Substitutions at the interface of a helical minibinder against an H-NS family protein

The target is an H-NS histone family protein from Pseudomonadota, one of the bacterial proteins that bind DNA and help organize the chromosome. The site poses a mixed chemical problem. Greasy side chains, several of them phenylalanines and leucines, lie along its helices and call for close nonpolar packing. Arginines and glutamates sit among them and need partners of opposite charge. Beside the helices runs a loop with glycine, proline and lysine, which offers little to grip except its backbone and a few exposed side chains. The binder is an 80-residue helical minibinder. Structures and changes in binding alike are computed here; nothing was measured.

Target sequence: MRMKIDLKSLSVDELNELKKSVAVELELRQHGERQKLFDEFRERARALGVTTAELMATVTGKRKGPKSVGVAKFANPADKSQTWTGKGKRPRWVHDALNAGKTLDDLKI
Starting binder sequence: SDVEELREYVEEFYSAGGDGFEEFVRRLEEMMERVSEEELEEFLRRLIEELRKAEERGDEDKAMFYLAVIFVIMQFLASR

The two are predicted to dock like this:
């Protein structure tokens, strides 16, 4: 779209002021988009039941990696204390069972 | 592009089982130094959409993973 502002009629001072005004408007629009993304993040965290403190601990390595907390769906037949919700990374005991020829259905509780 | 390398790394890490999240975060931070803030914001939009799709499917672990990645990128942007 071709601009309809007559730039040649503006003094140097007027051009500088226009430049500043454009920069401010772009900054305001850009900040609005970033804030919208941050707001969406907060809503997703709330929906998943995760606090910012929990995320910070995960990112800094003070907790296990990110995974959901849920009801166990699978259990190791050889050690009932080893369970898995079926979500996220498969535990080593699950990999071992599958390699030994079992299926996930064999491990369901 | 540098942002595409970042996206591929995130997807590869999750596909490989997600071991070593602390090291993953360090690598992400190194890679993000080469990516513009505008490209990171677009990547955030994409990750949020993937998170919403994961939630819709009931894939809570994938949703949680993407939430954590989004948080890392947001912290990076806030520090700049």
């Amino acid at each position: 779209m071709r601009m309809k502002i007559d730039l040649k009629s503006l003094s140097v001072d007027e051009l500088n002021e226009l430049k500043k005004s454009v920069a401010v408007e772009l900054e305001l629009r850009q900040h609005g988009e970033r804030q919208k993304l941050f707001d969406e993040f907060r809503e997703r965290a709330r929906a998943l039941g995760v606090t910012t403190a929990e995320l910070m601990a995960t990112v800094t390595g003070k907790r296990k990696g990110p995974k959901s907390v849920g009801v166990a769906k699978f259990a190791n037949p050889a050690d009932k204390s080893q369970t898995w919700t079926g979500k996220g990374k498969r535990p080593r005991w699950v990999h071992d069972a599958l390699n030994a020829g079992k299926t996930l259905d064999d491990l369901k509780i | 592009s540098d942002v595409e390398e970042l996206r591929e790394y995130v997807e590869e890490f999750y596909s490989a089982g997600g071991d070593g999240f602390e090291e993953f975060v360090r690598r992400l931070e190194e890679m993000m130094e080469r990516v513009s803030e505008e490209e990171l914001e677009e990547f955030l939009r994409r990750l949020i959409e993937e998170l919403r799709k994961a939630e819709e499917r009931g894939d809570e672990d994938k949703a949680m993973f993407y939430l954590a990645v989004i948080f890392v990128i947001m912290q990076f942007l806030a520090s700049r």

At the start, binder helix 4 carries most of the greasy contact: Leu67 and Phe71 reach into a pocket that includes the target's Phe41, Leu48 and Leu55. Helix 3 supplies charge, with Glu37 and Glu41 pairing with the target's Arg34 and Glu55 with its Arg44. Phe21, on helix 2, packs on the target's Thr58, Val59, Gly65 and Pro66.

1. If I had to sum up Ile48Tyr + Leu67Tyr in a word, it would be worse, and by a large predicted margin. Ile48, on helix 3, packs on the target's Leu37 and Glu40; Leu67, on helix 4, fills the pocket between Phe41, Arg44, Ala45, Leu48, Val50 and Leu55. With both tyrosines in place, the model no longer settles on a binding pose. Probably a bulkier, more polar side chain suits the Leu67 pocket poorly, but the pair was only tried together. The starting design remains the running best.

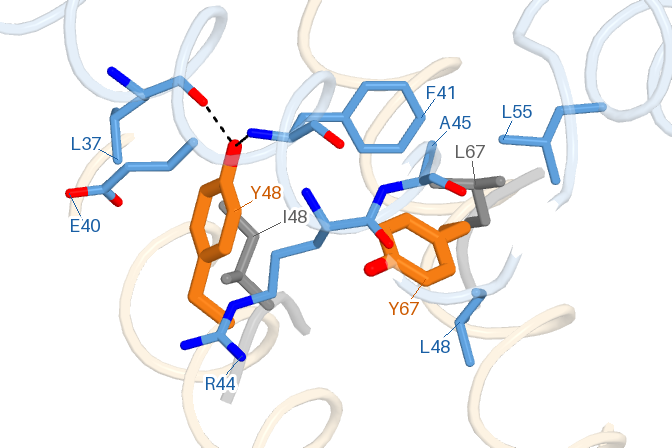
Close-up of Leu67Tyr and Ile48Tyr, old side chains in gray and new ones in orange, with target residues Leu37, Phe41, Leu48 and Leu55 among those in blue. Dashes in these pictures mark polar contacts in a single prediction; a bond that most other predictions lack is treated as absent in the text.

2. Against the target, Asp19Ser + Glu38Val + Leu51Lys + Ala68Arg makes for a far worse binder, as predicted. Asp19 and Glu38 do little at the interface, whereas Leu51 packs on the target's Arg44 and Ala68 on its Pro66. The variant has no reliable pose, so its new contacts can't be read. One likely contributor is Leu51Lys, which brings a positive charge towards an arginine. The running best is unchanged.

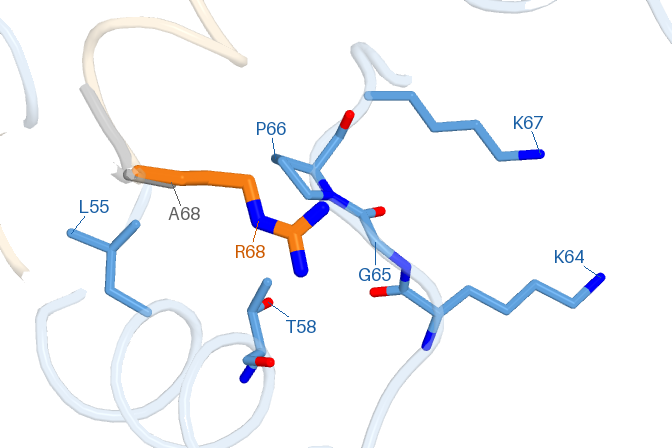
Close-up of Ala68Arg, with the variant laid onto the earlier design's pose and target residues Thr58, Pro66 and Lys67 among those drawn.

3. Set beside the running best, Ile48Leu + Arg52Lys comes out equivalent in the prediction. Leu48 keeps the contacts of Ile48 with the target's Leu37 and Glu40. Arg52, also on helix 3, had a salt bridge with Glu40 while sitting close to the like-charged Arg44; Lys52 packs on Arg44 instead and loses the salt bridge. Ala68 also lets go of Pro66. Both exchanges preserve the general character of the side chain, which may be why so little changes. The design is not carried forward.

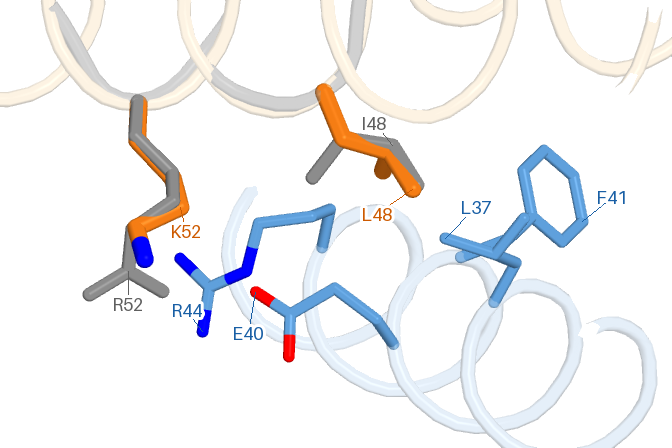
Close-up of Ile48Leu and Arg52Lys, with the old binder laid onto the new pose and target residues Leu37, Glu40, Phe41 and Arg44 drawn.

4. If I had to sum up Gly17Glu + Glu37Ser + Asp59Asn + Ala63Arg in a word, it would be worse, again by a wide predicted margin. Gly17 and Asp59 are loop residues without steady target contacts. Glu37 holds a salt bridge with the target's Arg34, and Ala63, on helix 4, packs on its Leu48. No dependable pose survives the four changes. A large charged arginine in place of a small alanine against a leucine is a plausible culprit, though not an isolated one. The running best stands.

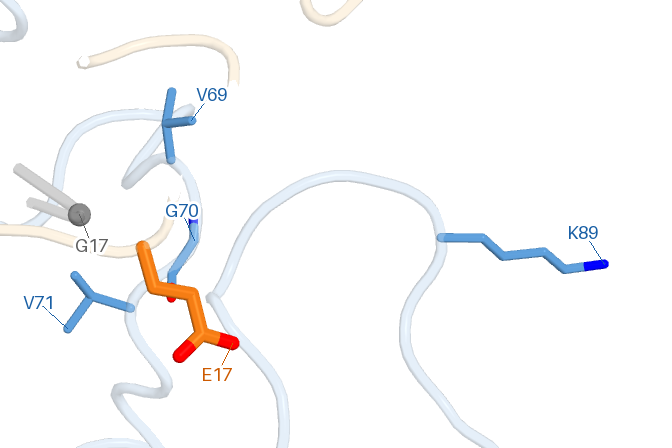
Close-up of Gly17Glu, with target residues Val69, Gly70, Val71 and Lys89 drawn.

5. Against the target, Glu41Arg + Phe71Leu makes for a far worse predicted binder. Glu41 packs on the target's Arg34 and Leu37 and forms a salt bridge with Arg34. Phe71 lies against Phe41, Thr52, Leu55, Met56 and Val59. Once both are replaced, the predicted complex is too uncertain to interpret. Arginine at 41 would set positive against positive at Arg34, a likely part of the problem; the share due to losing the ring at 71 is unknown. The running best stays.

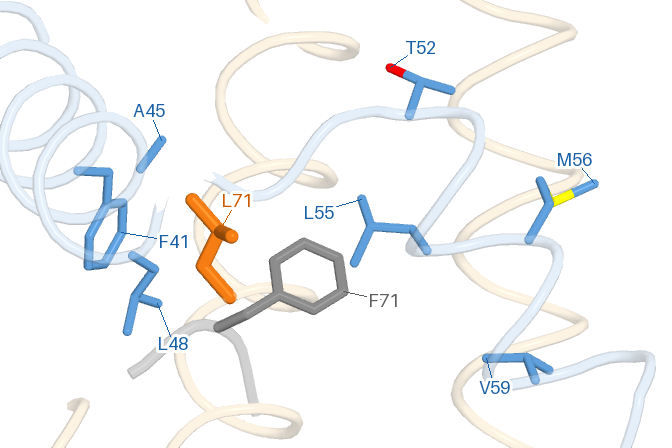
Close-up of Phe71Leu, with target residues Phe41, Leu48, Leu55 and Val59 among those drawn.

6. Set beside the running best, Phe21Tyr + Arg52Lys is predicted to be equivalent. Tyr21 still packs on the target's Thr58 and Val59 but gives up Gly65 and Pro66. Lys52 keeps the salt bridge with Glu40 and packs on Arg44 as well. Elsewhere, Glu22 loses Gly61 and Ala68 loses Pro66. Tyrosine retains the aromatic ring and lysine the positive charge, which may offset the small losses. The running best does not move.

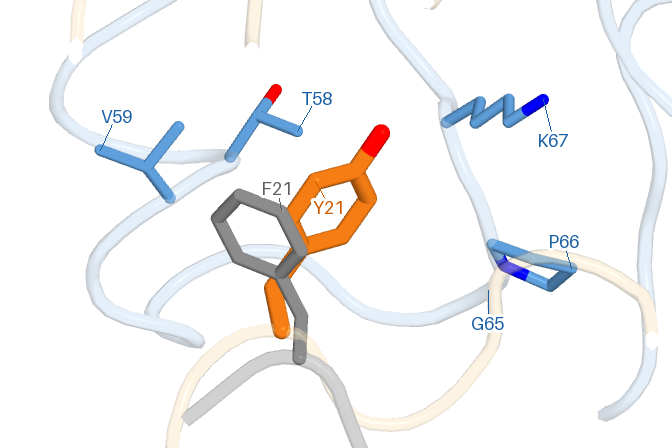
Close-up of Phe21Tyr, with target residues Thr58, Val59, Gly65, Pro66 and Lys67 drawn.

7. If I had to sum up Tyr14Trp + Phe21Tyr + Ile48Leu + Met74Val in a word, it would be better, at least in the prediction. Tyr14, on helix 1, had no steady contact; Trp14 packs on the target's Val69, Gly70 and Lys87. Tyr21 now touches Thr58 and Val69, while Leu48 and Val74 keep their predecessors' contacts. The pose shifts, bringing Phe65 onto Val69 and both Leu77 and Ala78 onto Phe38. The broad aromatic surface of Trp14 probably helps, but the four changes arrive together. This design becomes the running best.

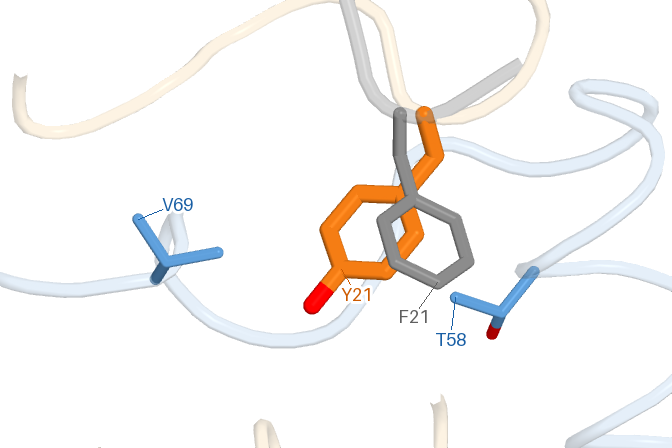
Close-up of Phe21Tyr, with the old binder laid onto the new pose and target residues Thr58 and Val69 drawn.

8. Against the target, Tyr21Leu + Glu37Pro + Leu44Phe + Gln75Asn makes for a worse binder, by prediction. Leu21 keeps Thr58 but loses Val69. Pro37 has only a faint contact with Arg34, where Glu37 had a salt bridge. Phe44 adds the target's Phe38 and Phe41 to Leu37, and Asn75 is as marginal as Gln75. Trp14 also loses Lys87, and Leu67 loses Val50. The extra ring contacts evidently don't compensate; the missing charge at 37 may be one reason. The running best is kept.

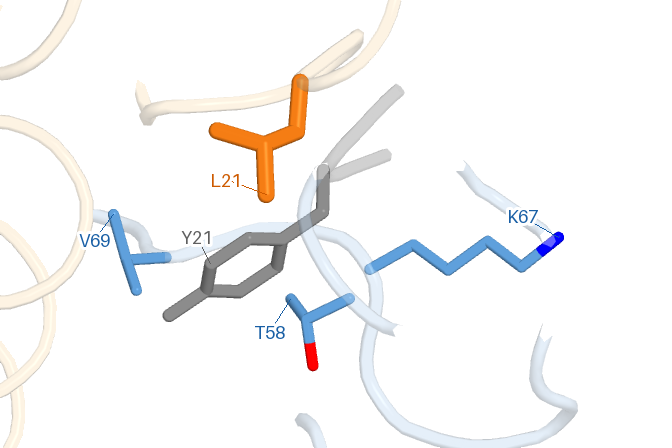
Close-up of Tyr21Leu, with target residues Thr58, Lys67 and Val69 drawn.

9. Set beside the running best, Phe13Tyr + Ala16Val + Asp61Glu + Met64Asp comes out far worse in the prediction. Phe13 and Ala16, on helix 1, and Asp61, at the start of helix 4, contribute little or nothing steady. Met64 packs on the target's Leu48 and Val50. The variant yields no trustworthy pose. Aspartate at 64 would put a negative charge against two greasy side chains, the clearest chemical mismatch of the four. The running best remains in place.

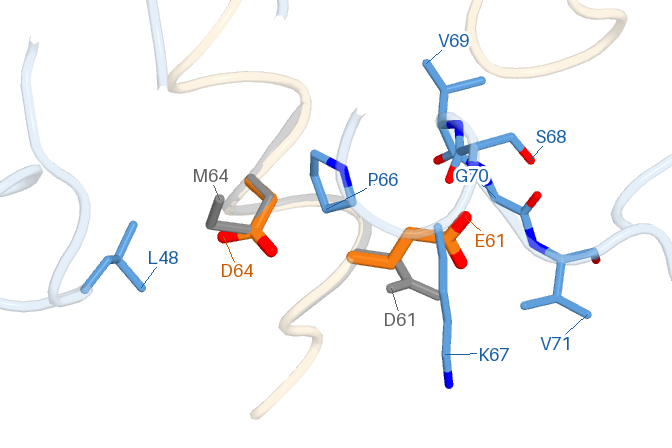
Close-up of Asp61Glu and Met64Asp, with the variant laid onto the earlier design's pose and target residues Leu48, Pro66, Lys67 and Ser68 among those drawn.

10. If I had to sum up Leu48Arg + Asp59Trp + Leu77Asp + Ala78Met in a word, it would be worse, by a large predicted margin. Leu48 packs on the target's Leu37 and Glu40, Leu77 on Arg34 and Phe38, and Ala78 on Phe38. Asp59 has by now gained a salt bridge with Lys87, which tryptophan cannot make. The model finds no convincing pose. Charges replacing leucines at 48 and 77 probably cost greasy packing. The design is set aside.

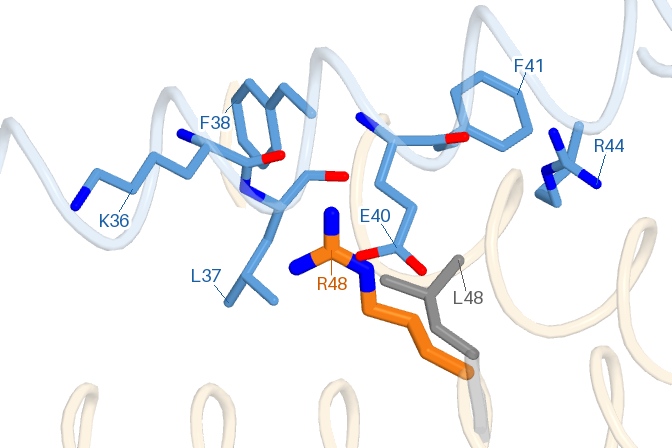
Close-up of Leu48Arg, with the variant laid onto the earlier design's pose and target residues Leu37, Glu40, Phe41 and Arg44 among those drawn.

11. Against the target, Glu22Lys + Ile70Ala makes for a better binder, as predicted. Glu22, on helix 2, only grazed Val59 and Thr60; Lys22 packs on Thr60. Ala70, on helix 4, still reaches Phe41 despite its smaller size. The pose shifts, and Trp14 trades Lys87 for Pro66 and Lys67 while its backbone hydrogen-bonds to the target's Ser68. Tyr21 and Phe65 lose Val69. The firmer seat of Trp14 on the loop may explain the gain, but neither substitution can be credited alone. This is the new running best.

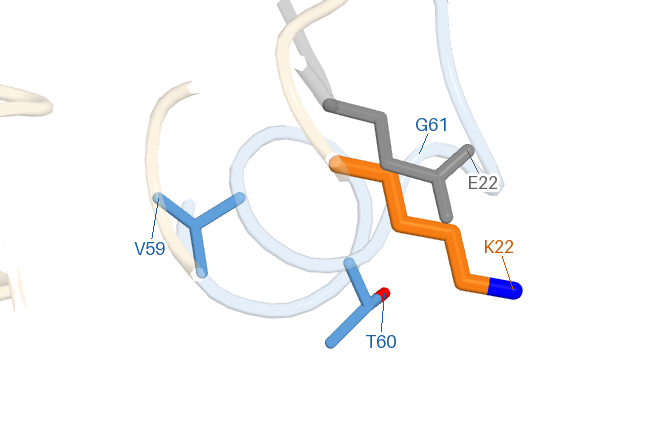
Close-up of Glu22Lys, with target residues Val59, Thr60 and Gly61 drawn.

12. Set beside the running best, Ser15Asp + Gln75Met is predicted to be equivalent. Asp15, on helix 1, comes only marginally near the target's Lys87, so the opposite charges gain little. Met75, on helix 4, turns the slight contact of Gln75 with Met56 into real packing, and Arg45 forms a salt bridge with Glu33. These additions look favorable, yet the contacts don't show why they bring no net benefit. The running best is retained.

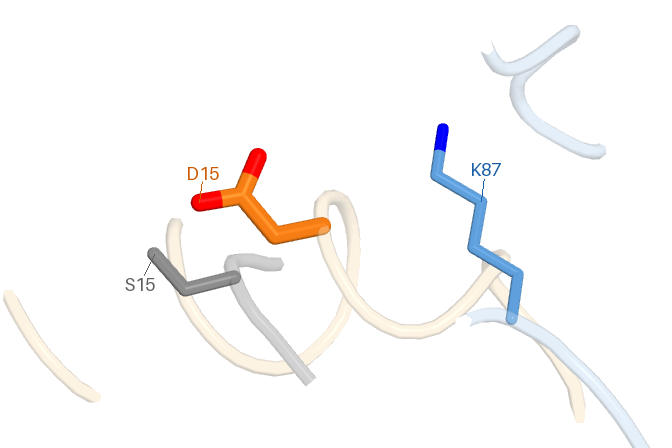
Close-up of Ser15Asp, with target residue Lys87 drawn.

13. If I had to sum up Leu51Ser + Arg52Lys + Glu55Gln + Ala68Ile in a word, it would be better, again as a prediction. Ser51 makes a backbone hydrogen bond to the target's Arg44, and Lys52 packs on that residue. Gln55 gives up the salt bridge of Glu55 but hydrogen-bonds to Arg44 and to the backbone of Ala47, still packing on Leu48. Ile68 packs on Thr58 and Pro66, where Ala68 barely made contact. Some packing by Met64, Leu67 and Val72 is lost. The larger greasy surface at 68 is a plausible help, within an unseparated set. The running best moves to this design.

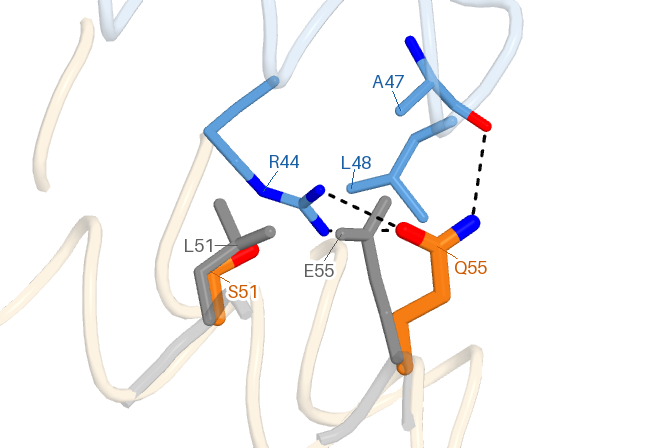
Close-up of Glu55Gln and Leu51Ser, with the old binder laid onto the new pose and target residues Arg44, Ala47 and Leu48 drawn.

14. Against the target, Asp19Glu + Phe71Tyr makes for an unchanged binder in the prediction. Glu19, in a loop, packs on the target's Lys67 and forms a salt bridge with it, where Asp19 came only close. Tyr71 keeps Phe41, Leu55, Met56 and Val59 but drops Thr52. The ring at 71 is preserved, which may be why the change is tolerated; any gain at 19 may be cancelled by a cost at 71. The running best is not replaced.

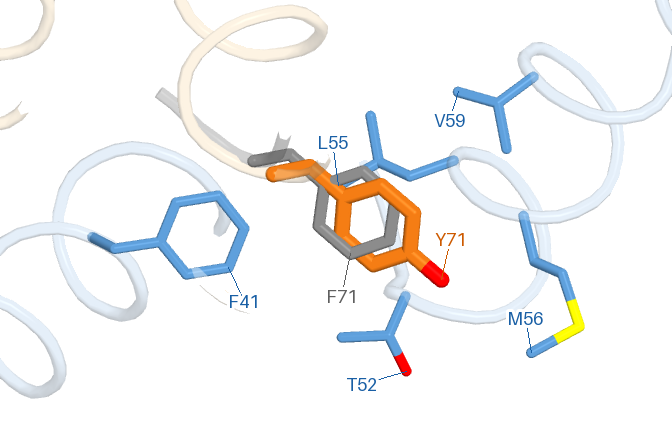
Close-up of Phe71Tyr, with target residues Phe41, Thr52, Leu55, Met56 and Val59 drawn.

15. Set beside the running best, Glu37Asp + Gln55Ile + Ala63Gly + Phe71Met comes out far worse, as predicted. Asp37 keeps the salt bridge with Arg34, and Met71 keeps every contact of Phe71. Ile55 still packs on Leu48 but loses the hydrogen bonds to Arg44 and the backbone of Ala47, while Gly63 loses Leu48. Lys22, Leu48 and Ser51 each lose a contact too. Isoleucine's side chain cannot hydrogen-bond, a likely part of the cost. The running best stands.

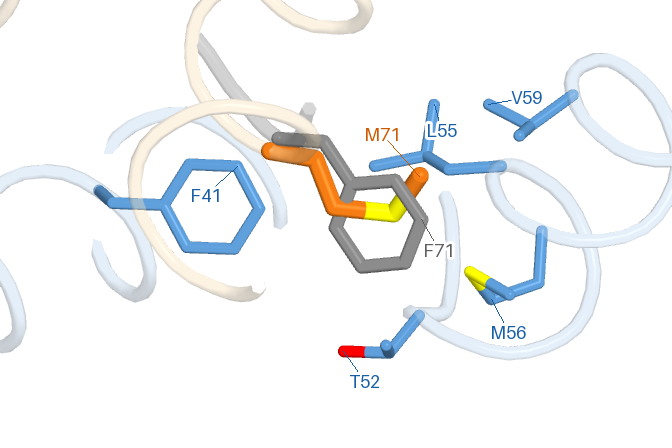
Close-up of Phe71Met, with target residues Phe41, Thr52, Leu55, Met56 and Val59 drawn.

16. If I had to sum up Ile68Leu + Val74Ser in a word, it would be worse, and far worse by prediction. Ile68 packs on the target's Thr58 and Pro66, and Val74 on Phe38 and Phe41, all from helix 4. With both replaced, the modelled pose is unreliable. Serine is a poor polar match for two phenylalanines, so it may carry some of the blame; leucine is as greasy as isoleucine, and its share is unclear. Nothing is carried forward.

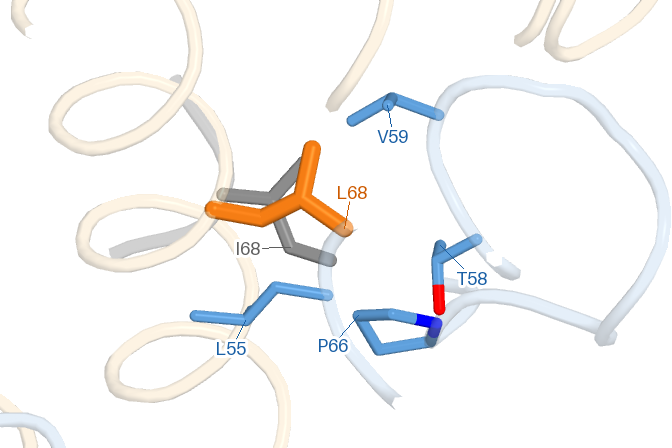
Close-up of Ile68Leu, with the variant laid onto the earlier design's pose and target residues Leu55, Thr58, Val59 and Pro66 drawn.

17. Against the target, Lys52Arg + Asp61Pro + Val74Ala + Gln75Met makes for an equivalent binder, by prediction. Arg52 packs on Arg44 just as Lys52 does. Pro61 weakens the contact with Pro66, and the smaller Ala74 keeps Phe38 but loses Phe41. In return, Met75 packs on Met56, Val72 on Val59, and Ser51 adds a hydrogen bond to Arg44. The small losses and gains appear to balance. The running best is unchanged.

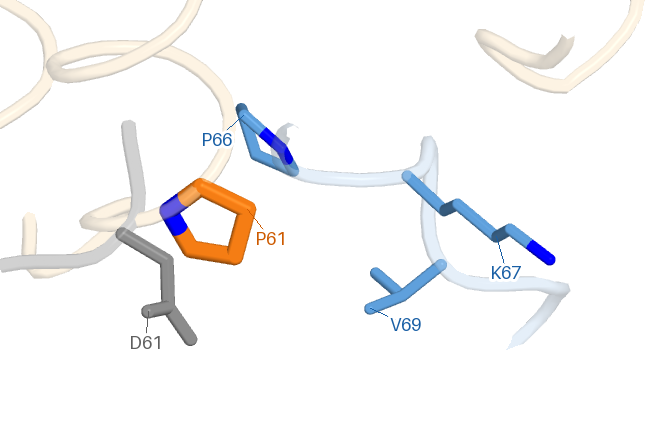
Close-up of Asp61Pro, with target residues Pro66, Lys67 and Val69 drawn.

18. Set beside the running best, Glu41Asp + Phe65Val + Leu67Phe + Leu77Met is predicted to be far worse. Locally, little seems wrong: Asp41 keeps its salt bridge with Arg34, Val65 gains Val69, Phe67 adds Val50 and Leu55, and Met77 holds its contacts. But the pose shifts, and Trp14 loses Pro66, Lys67 and its backbone hydrogen bond to Ser68. The bulkier ring at 67 may contribute to that shift, though the contacts alone can't establish it. The running best stays.

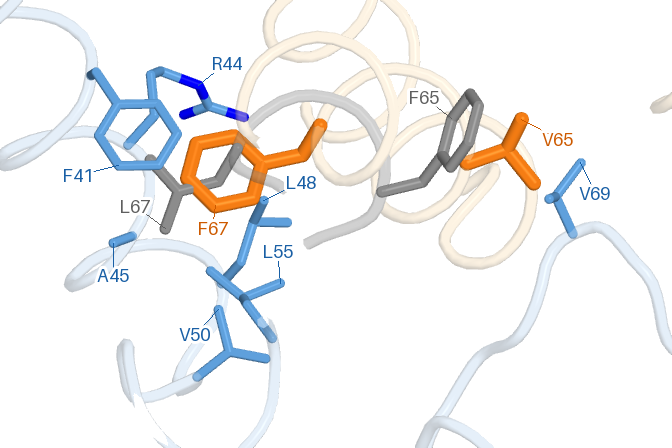
Close-up of Leu67Phe and Phe65Val, with target residues Phe41, Leu48, Leu55 and Val69 among those drawn.

19. If I had to sum up Ser15Glu + Lys22Glu + Glu41Asp + Val74Gly in a word, it would be worse, by a large predicted margin. Glu15 gains a backbone hydrogen bond to the target's Gln30. Against that, Glu22 loses Thr60, Asp41 loses both Arg34 and Leu37, and Gly74 loses Phe38 and Phe41. The pose shifts, and Trp14 and Gly17 lose their hydrogen bonds to Ser68. Glycine has no side chain to pack on the phenylalanines, one probable cause among several. The design is not adopted.

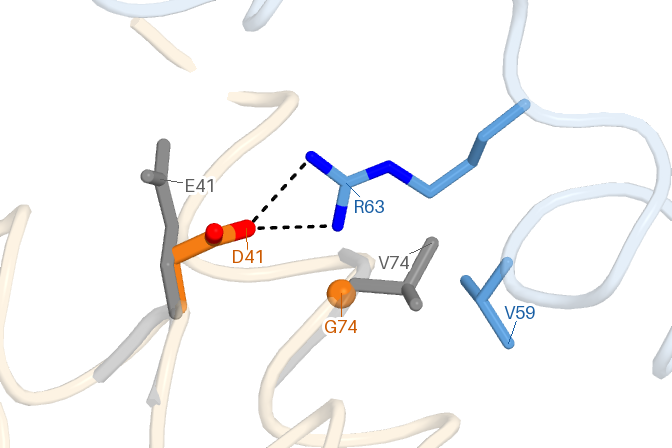
Close-up of Glu41Asp and Val74Gly, with the old binder laid onto the new pose and target residues Val59 and Arg63 drawn.

The overall best is therefore the design from trial 13, which combines Tyr14Trp, Phe21Tyr, Glu22Lys, Ile48Leu, Leu51Ser, Arg52Lys, Glu55Gln, Ala68Ile, Ile70Ala and Met74Val. It is predicted to be a far better binder than the start, with a confidently modelled interface. Whether it binds in reality is unknown.

Final binder sequence: SDVEELREYVEEFWSAGGDGYKEFVRRLEEMMERVSEEELEEFLRRLLEESKKAQERGDEDKAMFYLIVAFVIVQFLASR

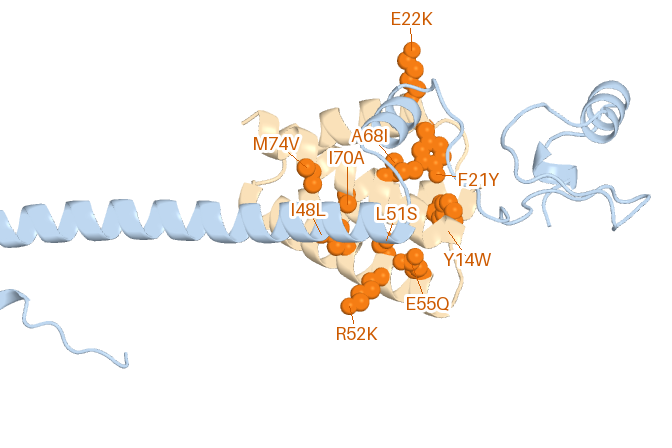
The whole final complex, with the target in pale blue, the binder in pale orange, and the side chains that differ from the start as orange spheres.

What this target wants, as far as the predictions go, is a greasy helix 4. Leu67 and Phe71 fill the pocket around Phe41, Leu48 and Leu55. The predictions favor keeping Leu67, since designs with tyrosine or phenylalanine there fare far worse. At 71 an aromatic ring looks safest: tyrosine is tolerated, while leucine and methionine appear only in failing combinations. Position 74 favors a small nonpolar side chain facing Phe38 and Phe41; valine and alanine are accepted, serine and glycine come with large losses. At 68, isoleucine comes with a gain, arginine and leucine with losses.

Helix 3 should answer the target's charges. Glutamates at 37 and 41 pair with Arg34, and every design that changes either one is predicted to be worse. Shortening to aspartate can keep the salt bridge and still accompany a large loss, so charge alone is not a sufficient guide. Position 48 accepts isoleucine or leucine, but tyrosine and arginine occur in much worse designs. Position 52 takes lysine or arginine with little difference. At 55, glutamine's hydrogen bonds accompany a gain, and isoleucine, which lacks them, a loss.

On the loop side, the predictions favor Trp14 against Pro66 and Lys67, an aromatic residue at 21, and lysine at 22. What to avoid is charge or polarity pushed into the greasy patches, and changes that unseat Trp14. Every substitution was tried in company, so each of these lessons is a lead to test singly rather than a settled rule.